User: The target is the SF0329 family protein from Stomatobaculum.

Target sequence: MSWSGMRSKLENEYLAASLRGHIQYYATSYSKSPDHEGRAAIRFDGKEIIAGCYYNNWLKAELFPRDARYERRMKEEMAFTDDTAVQLGVFDQRSFYEAFSIFDNQSIEESLSSENMLVRIFAILDRRVGKRRLEKIRREIEGEEKTFCEFFAIRAAAEGLRAERRGEE

Starting minibinder: PSKEFIEYLLDMVEDDVEQMDDKEEAEEIKKAIAVLKKHADNPELQEKLVEAMKTDNLEDIVEVVKELAEKFGQ

Co-folded model of the target and the binder:
């Protein structure tokens, strides 16, 4: 499936009506990359809530070569496979496409309980998850990843869920 | 980091910038990138660009690119 097809499904088919025009999915394919790898992001009202690219994550892990032509160094670094970057828990375009494929090929219930955080994020932004389900998820959200909770809060606010905030000043 | 590696990083930023909604800003940033490519062997530029790339934040990366371009755009 093409990027434009995937973006259209996420933004127009799956996205809750309350979030339309507020959530955008962003991906770049790097023209100099032999694998067309690039960057992915999810934006809320223009702000990138989560973002990453394969090579920036390699830079953070200090796996990326410093002084060589990219292609030659990639061959040497591919002793540390793409799996090495994923094992370090980094987000990138590949992770995004893989999560979408999982999400698009299973039930919303399976997506809500997925081990993959991006799949769970797609699910809580999805129109098939209504207010009743969101209230139930809110009671069970303790211990979830910070980024997942951030997207949950965005969705809950868009749906007008009354948070029971007691005495927070 | 080598001059070639820095030029590669700047090409990545340029590709990201081409996807921006604000085309006027995108063109400004592309001009800044062209300036930086002329100085890609400068150690200070190299260090600052690599650190910006590690943030995973396009807005922060673009801000650093603009700041460096002003410094080296003499």
């Amino acid at each position: 499936m093409s990027w434009s097809g995937m973006r259209s499904k996420l933004e127009n088919e799956y996205l809750a009506a309350s979030l339309r025009g507020h959530i955008q999915y962003y991906a770049t394919s790097y023209s100099k990359s032999p694998d067309h790898e690039g960057r992915a992001a999810i934006r809320f009202d223009g702000k990138e809530i989560i973002a990453g690219c394969y090579y920036n994550n390699w830079l953070k892990a200090e796996l990326f070569p410093r002084d060589a032509r990219y292609e030659r160094r990639m061959k040497e670094e591919m002793a540390f496979t793409d799996d090495t970057a994923v094992q370090l828990g980094v987000f990138d375009q590949r992770s995004f496409y893989e999560a979408f494929s999982i999400f698009d090929n299973q039930s919303i219930e399976e997506s809500l309980s997925s081990e993959n955080m991006l799949v769970r994020i797609f699910a809580i932004l999805d129109r098939r998850v209504g207010k009743r389900r969101l209230e139930k998820i809110r009671r069970e959200i303790e211990g979830e990843e910070k980024t997942f909770c951030e997207f949950f809060a965005i969705r809950a606010a868009a749906e007008g869920l009354r948070a029971e905030r007691r005495g927070e000043e | 980091p080598s001059k070639e590696f820095i030029e590669y990083l700047l090409d990545m930023v340029e590709d990201d910038v081409e996807q921006m909604d604000d085309k006027e800003e995108a063109e400004e940033i592309k001009k800044a990138i062209a300036v930086l490519k002329k100085h890609a062997d400068n150690p200070e530029l190299q260090e600052k660009l690599v650190e910006a790339m590690k943030t995973d934040n396009l807005e922060d990366i673009v801000e650093v690119v603009k700041e460096l371009a002003e410094k080296f755009g003499q």

All structures and binding effects discussed here come from calculation rather than experiment.

What happens with p.Ser2Asp and p.Asp56Arg, both in binder loops?

Model: Ser2 grazes target Arg66 and Asp67. Asp56 lies against target Gly52 and Asn56, forms a salt bridge with Lys60, and hydrogen-bonds through its backbone to Arg39. Predicted binding is essentially unchanged, so the starting design remains the parent, the design to beat. The variant cannot be placed reliably, leaving its contacts unknown.

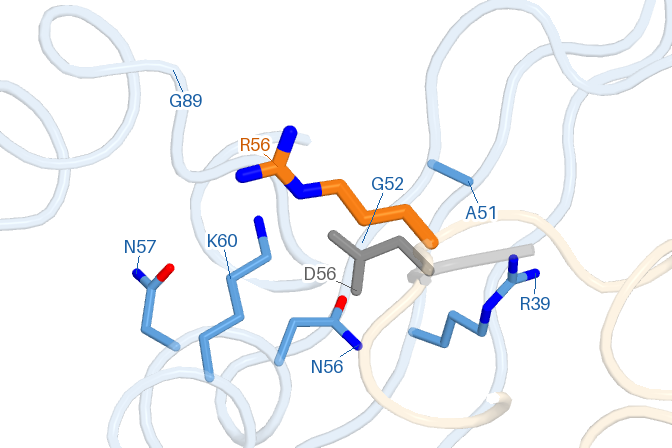
Binder p.Asp56Arg near target Arg39, Asn56 and Lys60, with the old side chain gray, the new one orange and target residues blue. Each close-up shows one of several predicted models, with close polar atoms joined by dashes; the discussion ignores those that don't recur across predictions.

User: What about p.Asp15Val in helix 1?

Model: Asp15 rests on target Tyr30 and hydrogen-bonds to the backbone and side chain of Ser31. The mutation is predicted to impair binding. Its pose is uncertain, but valine's side chain cannot make those hydrogen bonds, a likely cost.

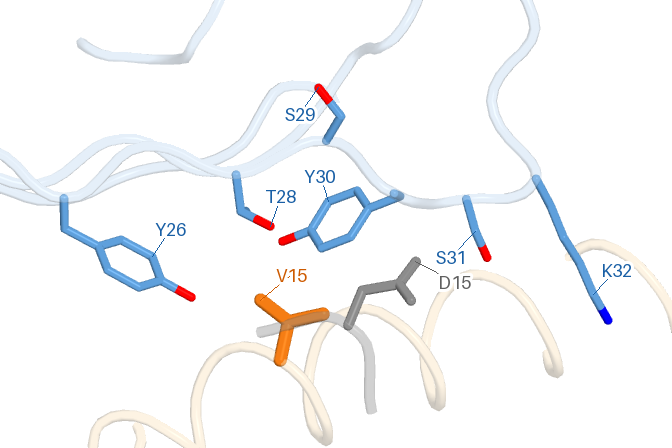
Binder p.Asp15Val beside target Tyr30 and Ser31.

User: And p.Pro1Tyr, at the binder's N-terminus?

Model: Pro1 only brushes target Asp67. The calculation is indifferent to the change. Tyrosine lies against target Arg66 and their backbones hydrogen-bond, but contacts at a potentially mobile chain end may be worth little.

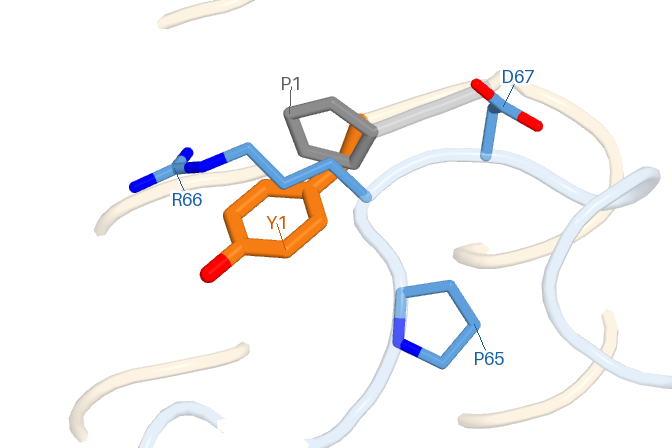
Binder p.Pro1Tyr near target Arg66 and Asp67.

User: How does p.Gln19Ile in helix 1 fare?

Model: Gln19 touches Thr28 on a target strand. There is neither a predicted gain nor a loss, and no dependable pose shows what isoleucine does there.

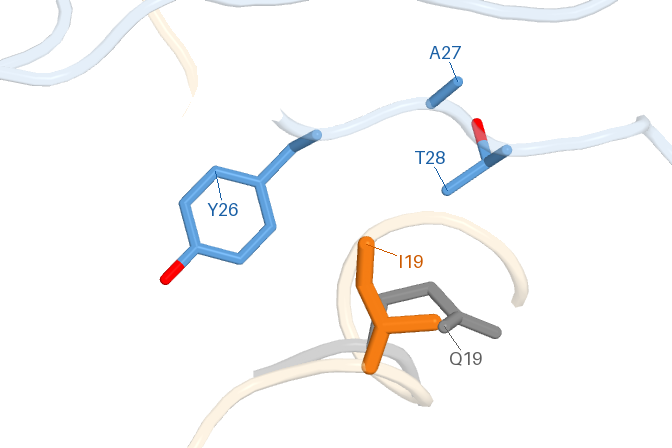
Binder p.Gln19Ile with target Tyr26 and Thr28.

User: What does p.Pro1His do?

Model: It replaces the terminal proline that skims target Asp67, and predicted binding stays level. Histidine contacts target Phe64, again suggesting that an extra contact here adds little.

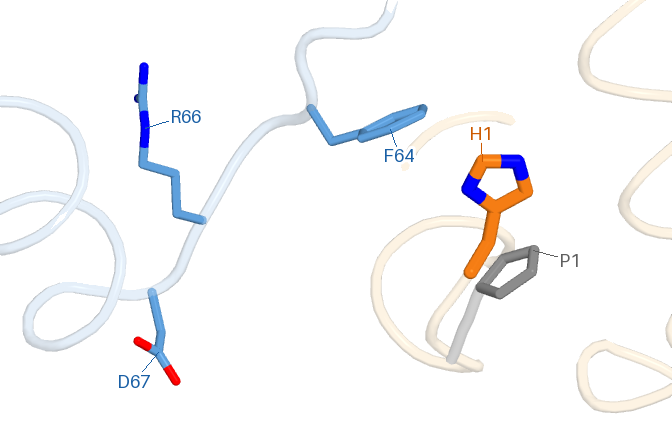
Binder p.Pro1His near target Phe64 and Asp67.

User: And p.Met53Phe in helix 3?

Model: Met53 hydrogen-bonds through its backbone to target Asn56. The variant is predicted to bind about as well as the parent, which stays. Phenylalanine meets target Leu59 but the hydrogen bond is absent, perhaps an even trade.

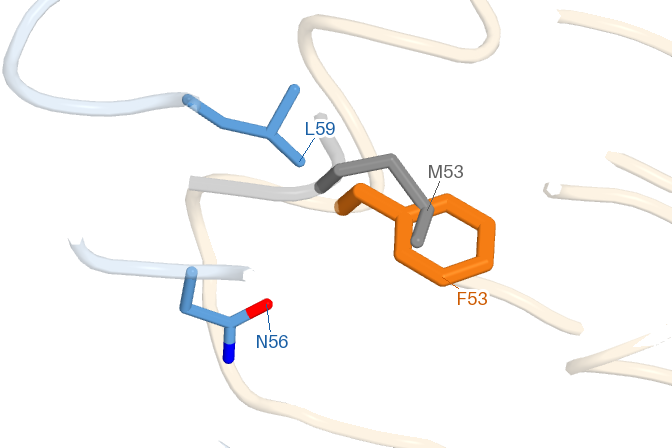
Binder p.Met53Phe with target Asn56 and Leu59.

User: What about p.Asp56Ile in the loop together with p.Glu59Asp in helix 4?

Model: Asp56 contacts target Arg39, Gly52, Asn56 and Lys60, while Glu59 scarcely reaches target Gly46. The pair is predicted to improve binding, and this variant becomes the parent. Ile56 keeps the backbone bond to target Arg39, gives up the Lys60 salt bridge and settles against Ala51. Asp59 forms a salt bridge with target Arg43, and binder Lys54 gains a backbone bond to target Asn56. Nonpolar packing and the new charge pair could both help, but this variant cannot separate them.

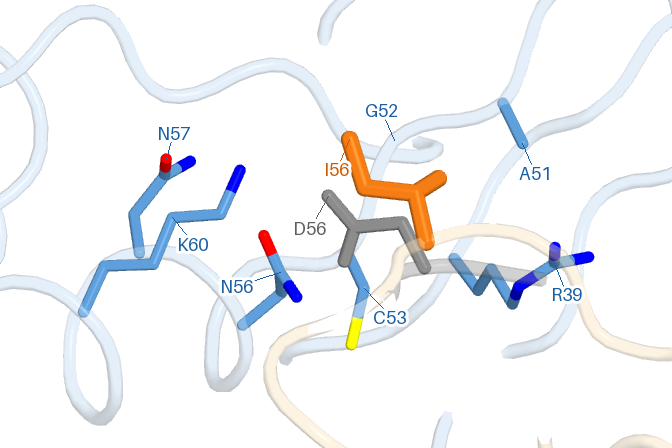
Binder p.Asp56Ile among target Arg39, Ala51, Gly52 and Lys60.

User: On that parent, what does p.Met12Leu in helix 1 do?

Model: Met12 nestles against target Tyr30 and Tyr55. Leucine makes a poorer predicted binder. No trustworthy pose emerges, though a branched side chain may fit these rings less well than flexible methionine.

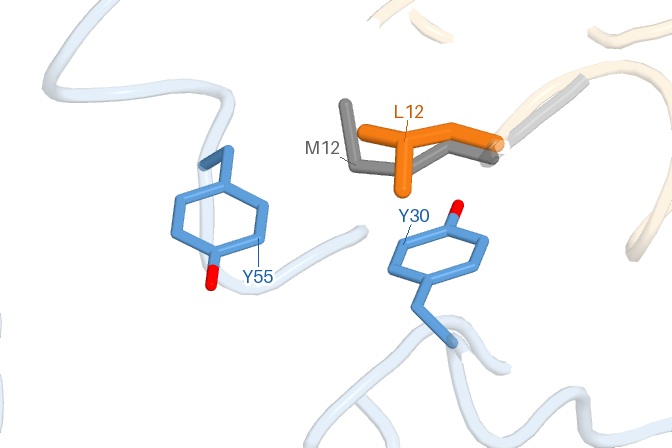
Binder p.Met12Leu with target Tyr30 and Tyr55.

User: How about p.Asp11Leu in helix 1 with p.Asn57Lys in the loop?

Model: Asp11 lies against target Lys32 in a salt bridge, and Asn57 grazes target Arg39 and Glu48. The combination is disfavored by the calculation. Leu11 still touches target Lys32 without pairing charges, while Lys57 hydrogen-bonds to the target's Glu48 backbone. The lost salt bridge is a plausible cause, but either mutation could be responsible.

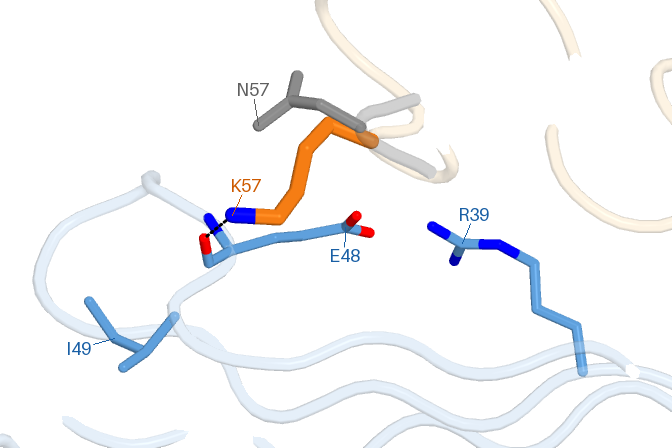
Binder p.Asn57Lys near target Arg39 and Glu48.

User: And p.Asn57Val alone?

Model: Asn57 has only those glancing contacts with target Arg39 and Glu48. The result is a predicted loss. Valine touches them just as lightly, but binder Lys54 loses its backbone bond to target Asn56, so asparagine may help shape the loop.

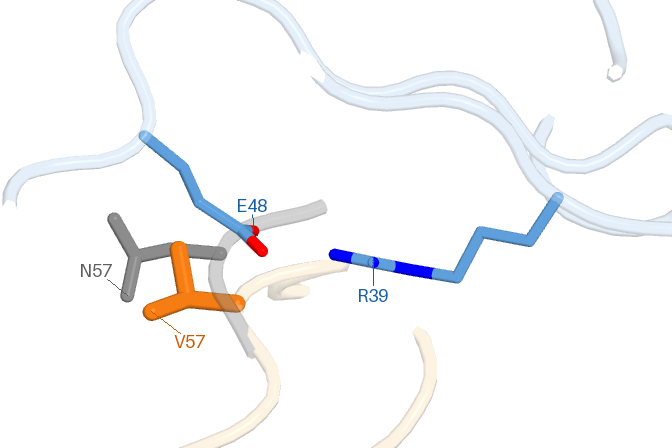
Binder p.Asn57Val near target Arg39 and Glu48.

User: What if p.Asp11Leu is combined with p.Asp15Lys?

Model: These helix 1 aspartates engage one target loop, Asp11 at its Lys32 and Asp15 at its Tyr30 and Ser31. The pair is predicted to diminish binding severely. The binder's placement is unresolved, but removing two negative charges and adding a positive one near target Lys32 may turn attraction into repulsion. Neither mutation's share is isolated.

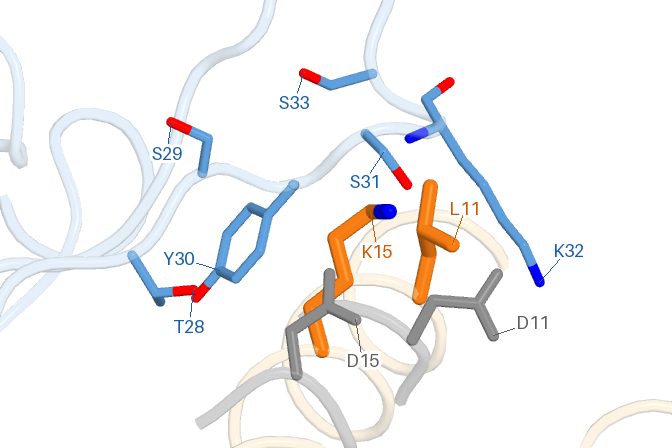
Binder p.Asp15Lys and p.Asp11Leu along target Tyr30, Ser31 and Lys32.

User: What about p.Met20Leu, in the loop after helix 1?

Model: Met20 makes no consistent contact with the target. The mutation is favored by the calculation and joins the parent. Leucine only brushes target Tyr26, so the contacts do not explain the gain.

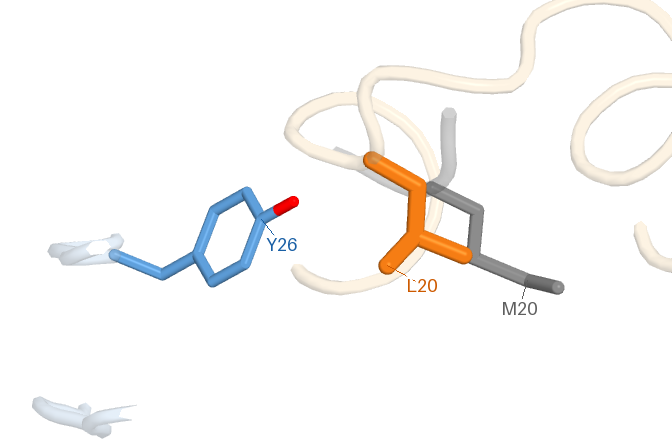
Binder p.Met20Leu near target Tyr26.

User: What happens with p.Asp59Glu, restoring the starting residue?

Model: In this parent, Asp59 pairs with target Arg43 and hydrogen-bonds to the Glu48 backbone. Reverting is predicted to impair binding. Glutamate keeps that hydrogen bond and leans on target Lys47 and Glu48, but loses the salt bridge and brings its charge near Glu48's own. The shorter acid apparently positions its charge better, supporting a role for Asp59 in the earlier double mutation.

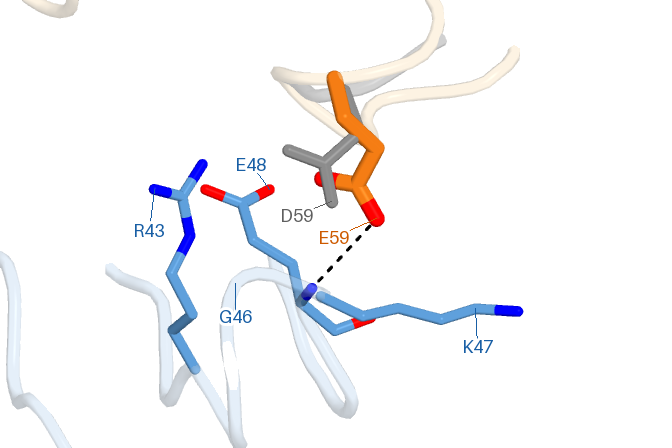
Binder p.Asp59Glu with target Arg43, Lys47 and Glu48.

User: And the loop mutation p.Asp21Val?

Model: Asp21 makes a salt bridge with target Arg7 and a hydrogen bond to Tyr26. The predicted loss is large. Valine finds no lasting contact, and binder Asp59 loses its bond to target Glu48, although binder Asp16 gains a salt bridge with target Arg39. Asp21's carboxylate probably anchors this loop.

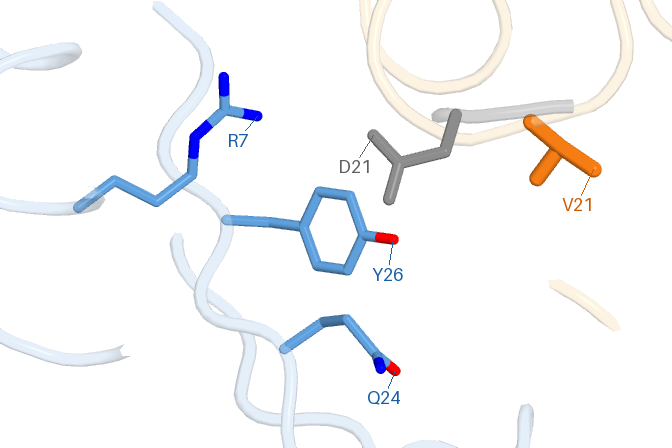
Binder p.Asp21Val near target Arg7 and Tyr26.

User: How does p.Asp15Glu in helix 1 fare?

Model: Asp15 still sits on target Tyr30 and hydrogen-bonds to Ser31. This variant is a better predicted binder and becomes the parent. Glutamate preserves those interactions. Binder Gln19 shifts from target Thr28 to Tyr26, binder Asp16 loses its packing against Thr28, and binder Met53 packs against target Asn56. The longer acid may let the binder settle better while retaining bonds that valine and lysine are ill suited to make.

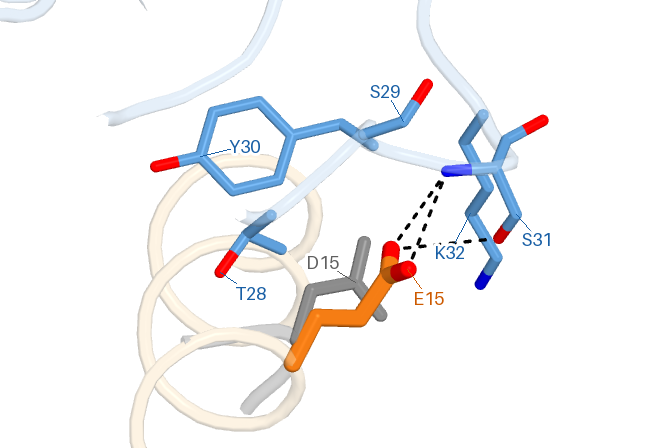
Binder p.Asp15Glu beside target Tyr30 and Ser31.

User: What about p.Asp59Thr in helix 4?

Model: Asp59 holds target Arg43 and the Glu48 backbone. Threonine is disfavored by the calculation. It hydrogen-bonds to the target's Gly46 backbone instead. Binder Phe5, Tyr8 and Leu20 gain contacts, while Met53 and Lys54 lose some. As with glutamate, the missing salt bridge is the likely cost.

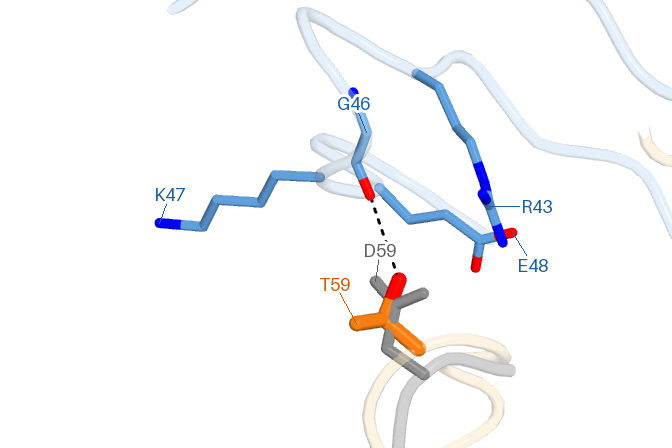
Binder p.Asp59Thr with target Arg43, Gly46 and Glu48.

User: And p.Leu9Phe in helix 1?

Model: Leu9 rests against target Tyr55. The mutation is predicted to diminish binding. Phenylalanine has no stable target contact, and despite new contacts elsewhere, binder Met53 and Lys54 lose their packing against target Asn56, Leu59 and Lys60. The bulkier ring may disturb how the helices sit.

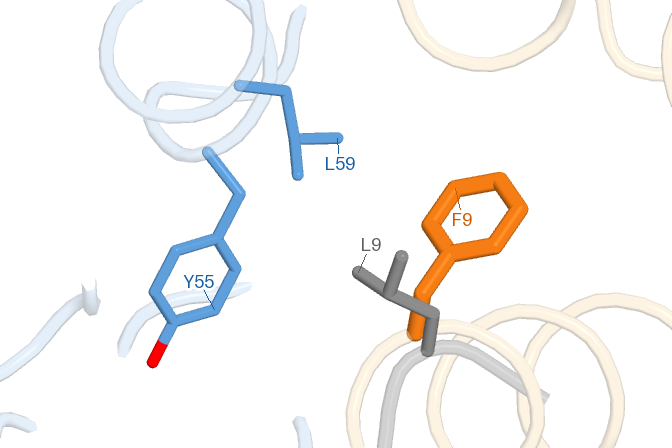
Binder p.Leu9Phe near target Tyr55 and Leu59.

User: What does p.Ile56Gly do in the loop?

Model: Ile56 covers target Ala51 and Gly52, with its backbone bonded to Arg39. Glycine gives a poorer predicted binder. The backbone bond survives but the packing disappears, and other contacts rearrange. Lost nonpolar contact and a floppier loop are both plausible reasons.

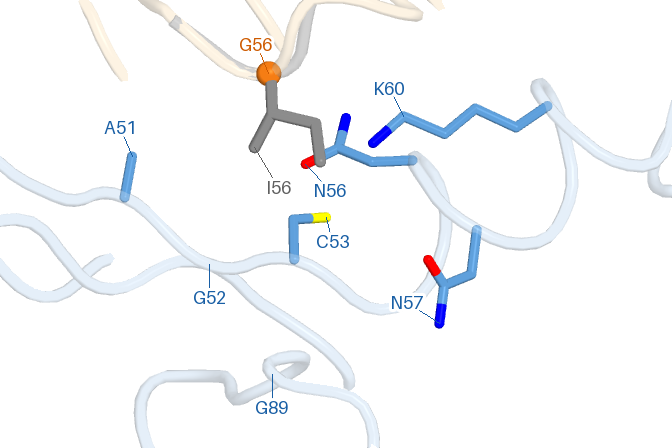
Binder p.Ile56Gly near target Ala51 and Gly52.

User: Which design is best overall?

Model: The design carrying p.Asp15Glu, p.Met20Leu, p.Asp56Ile and p.Glu59Asp is a far better predicted binder than the start, and its interface is modelled with confidence.

Its sequence: PSKEFIEYLLDMVEEDVEQLDDKEEAEEIKKAIAVLKKHADNPELQEKLVEAMKTINLDDIVEVVKELAEKFGQ

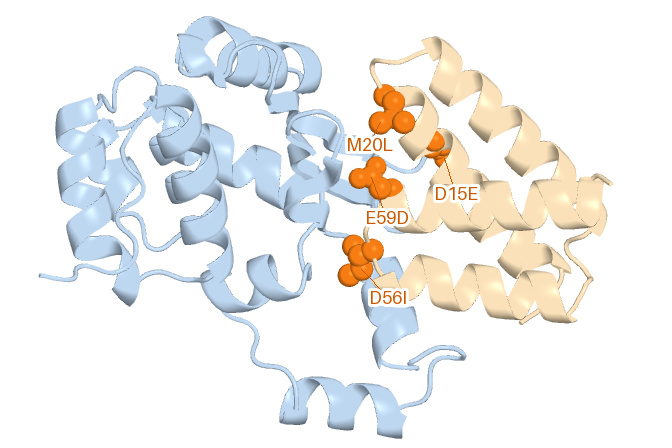
The whole final complex, with the target pale blue, the binder pale orange and side chains that differ from the start as orange spheres.

User: What does this target want from a binder?

Model: The predictions favor well-placed acids on the binder: Asp21 for target Arg7 and Tyr26, Glu15 for target Tyr30 and Ser31, and Asp59 for target Arg43. Length matters, with the longer acid preferred at 15 and the shorter at 59. Asp11 facing target Lys32 also looks useful, though it is never changed alone.

They also favor nonpolar side chains that fit: Leu9 on target Tyr55, Met12 on target Tyr30 and Tyr55, and Ile56 on target Ala51 and Gly52. Leu20, which touches target Arg43 in the final model, and binder Asn57 are preferred for less clear reasons. Binder Phe5, Tyr8 and Lys54 add packing and Asp16 adds hydrogen bonds, but alternatives there are untested.

The calculations argue against removing those acids, enlarging position 9 to phenylalanine, putting leucine at 12 or valine at 57, and stripping 56 to glycine. The substitutions tried at binder positions 1, 19 and 53 make little predicted difference, so a new contact alone is no sign of a better design.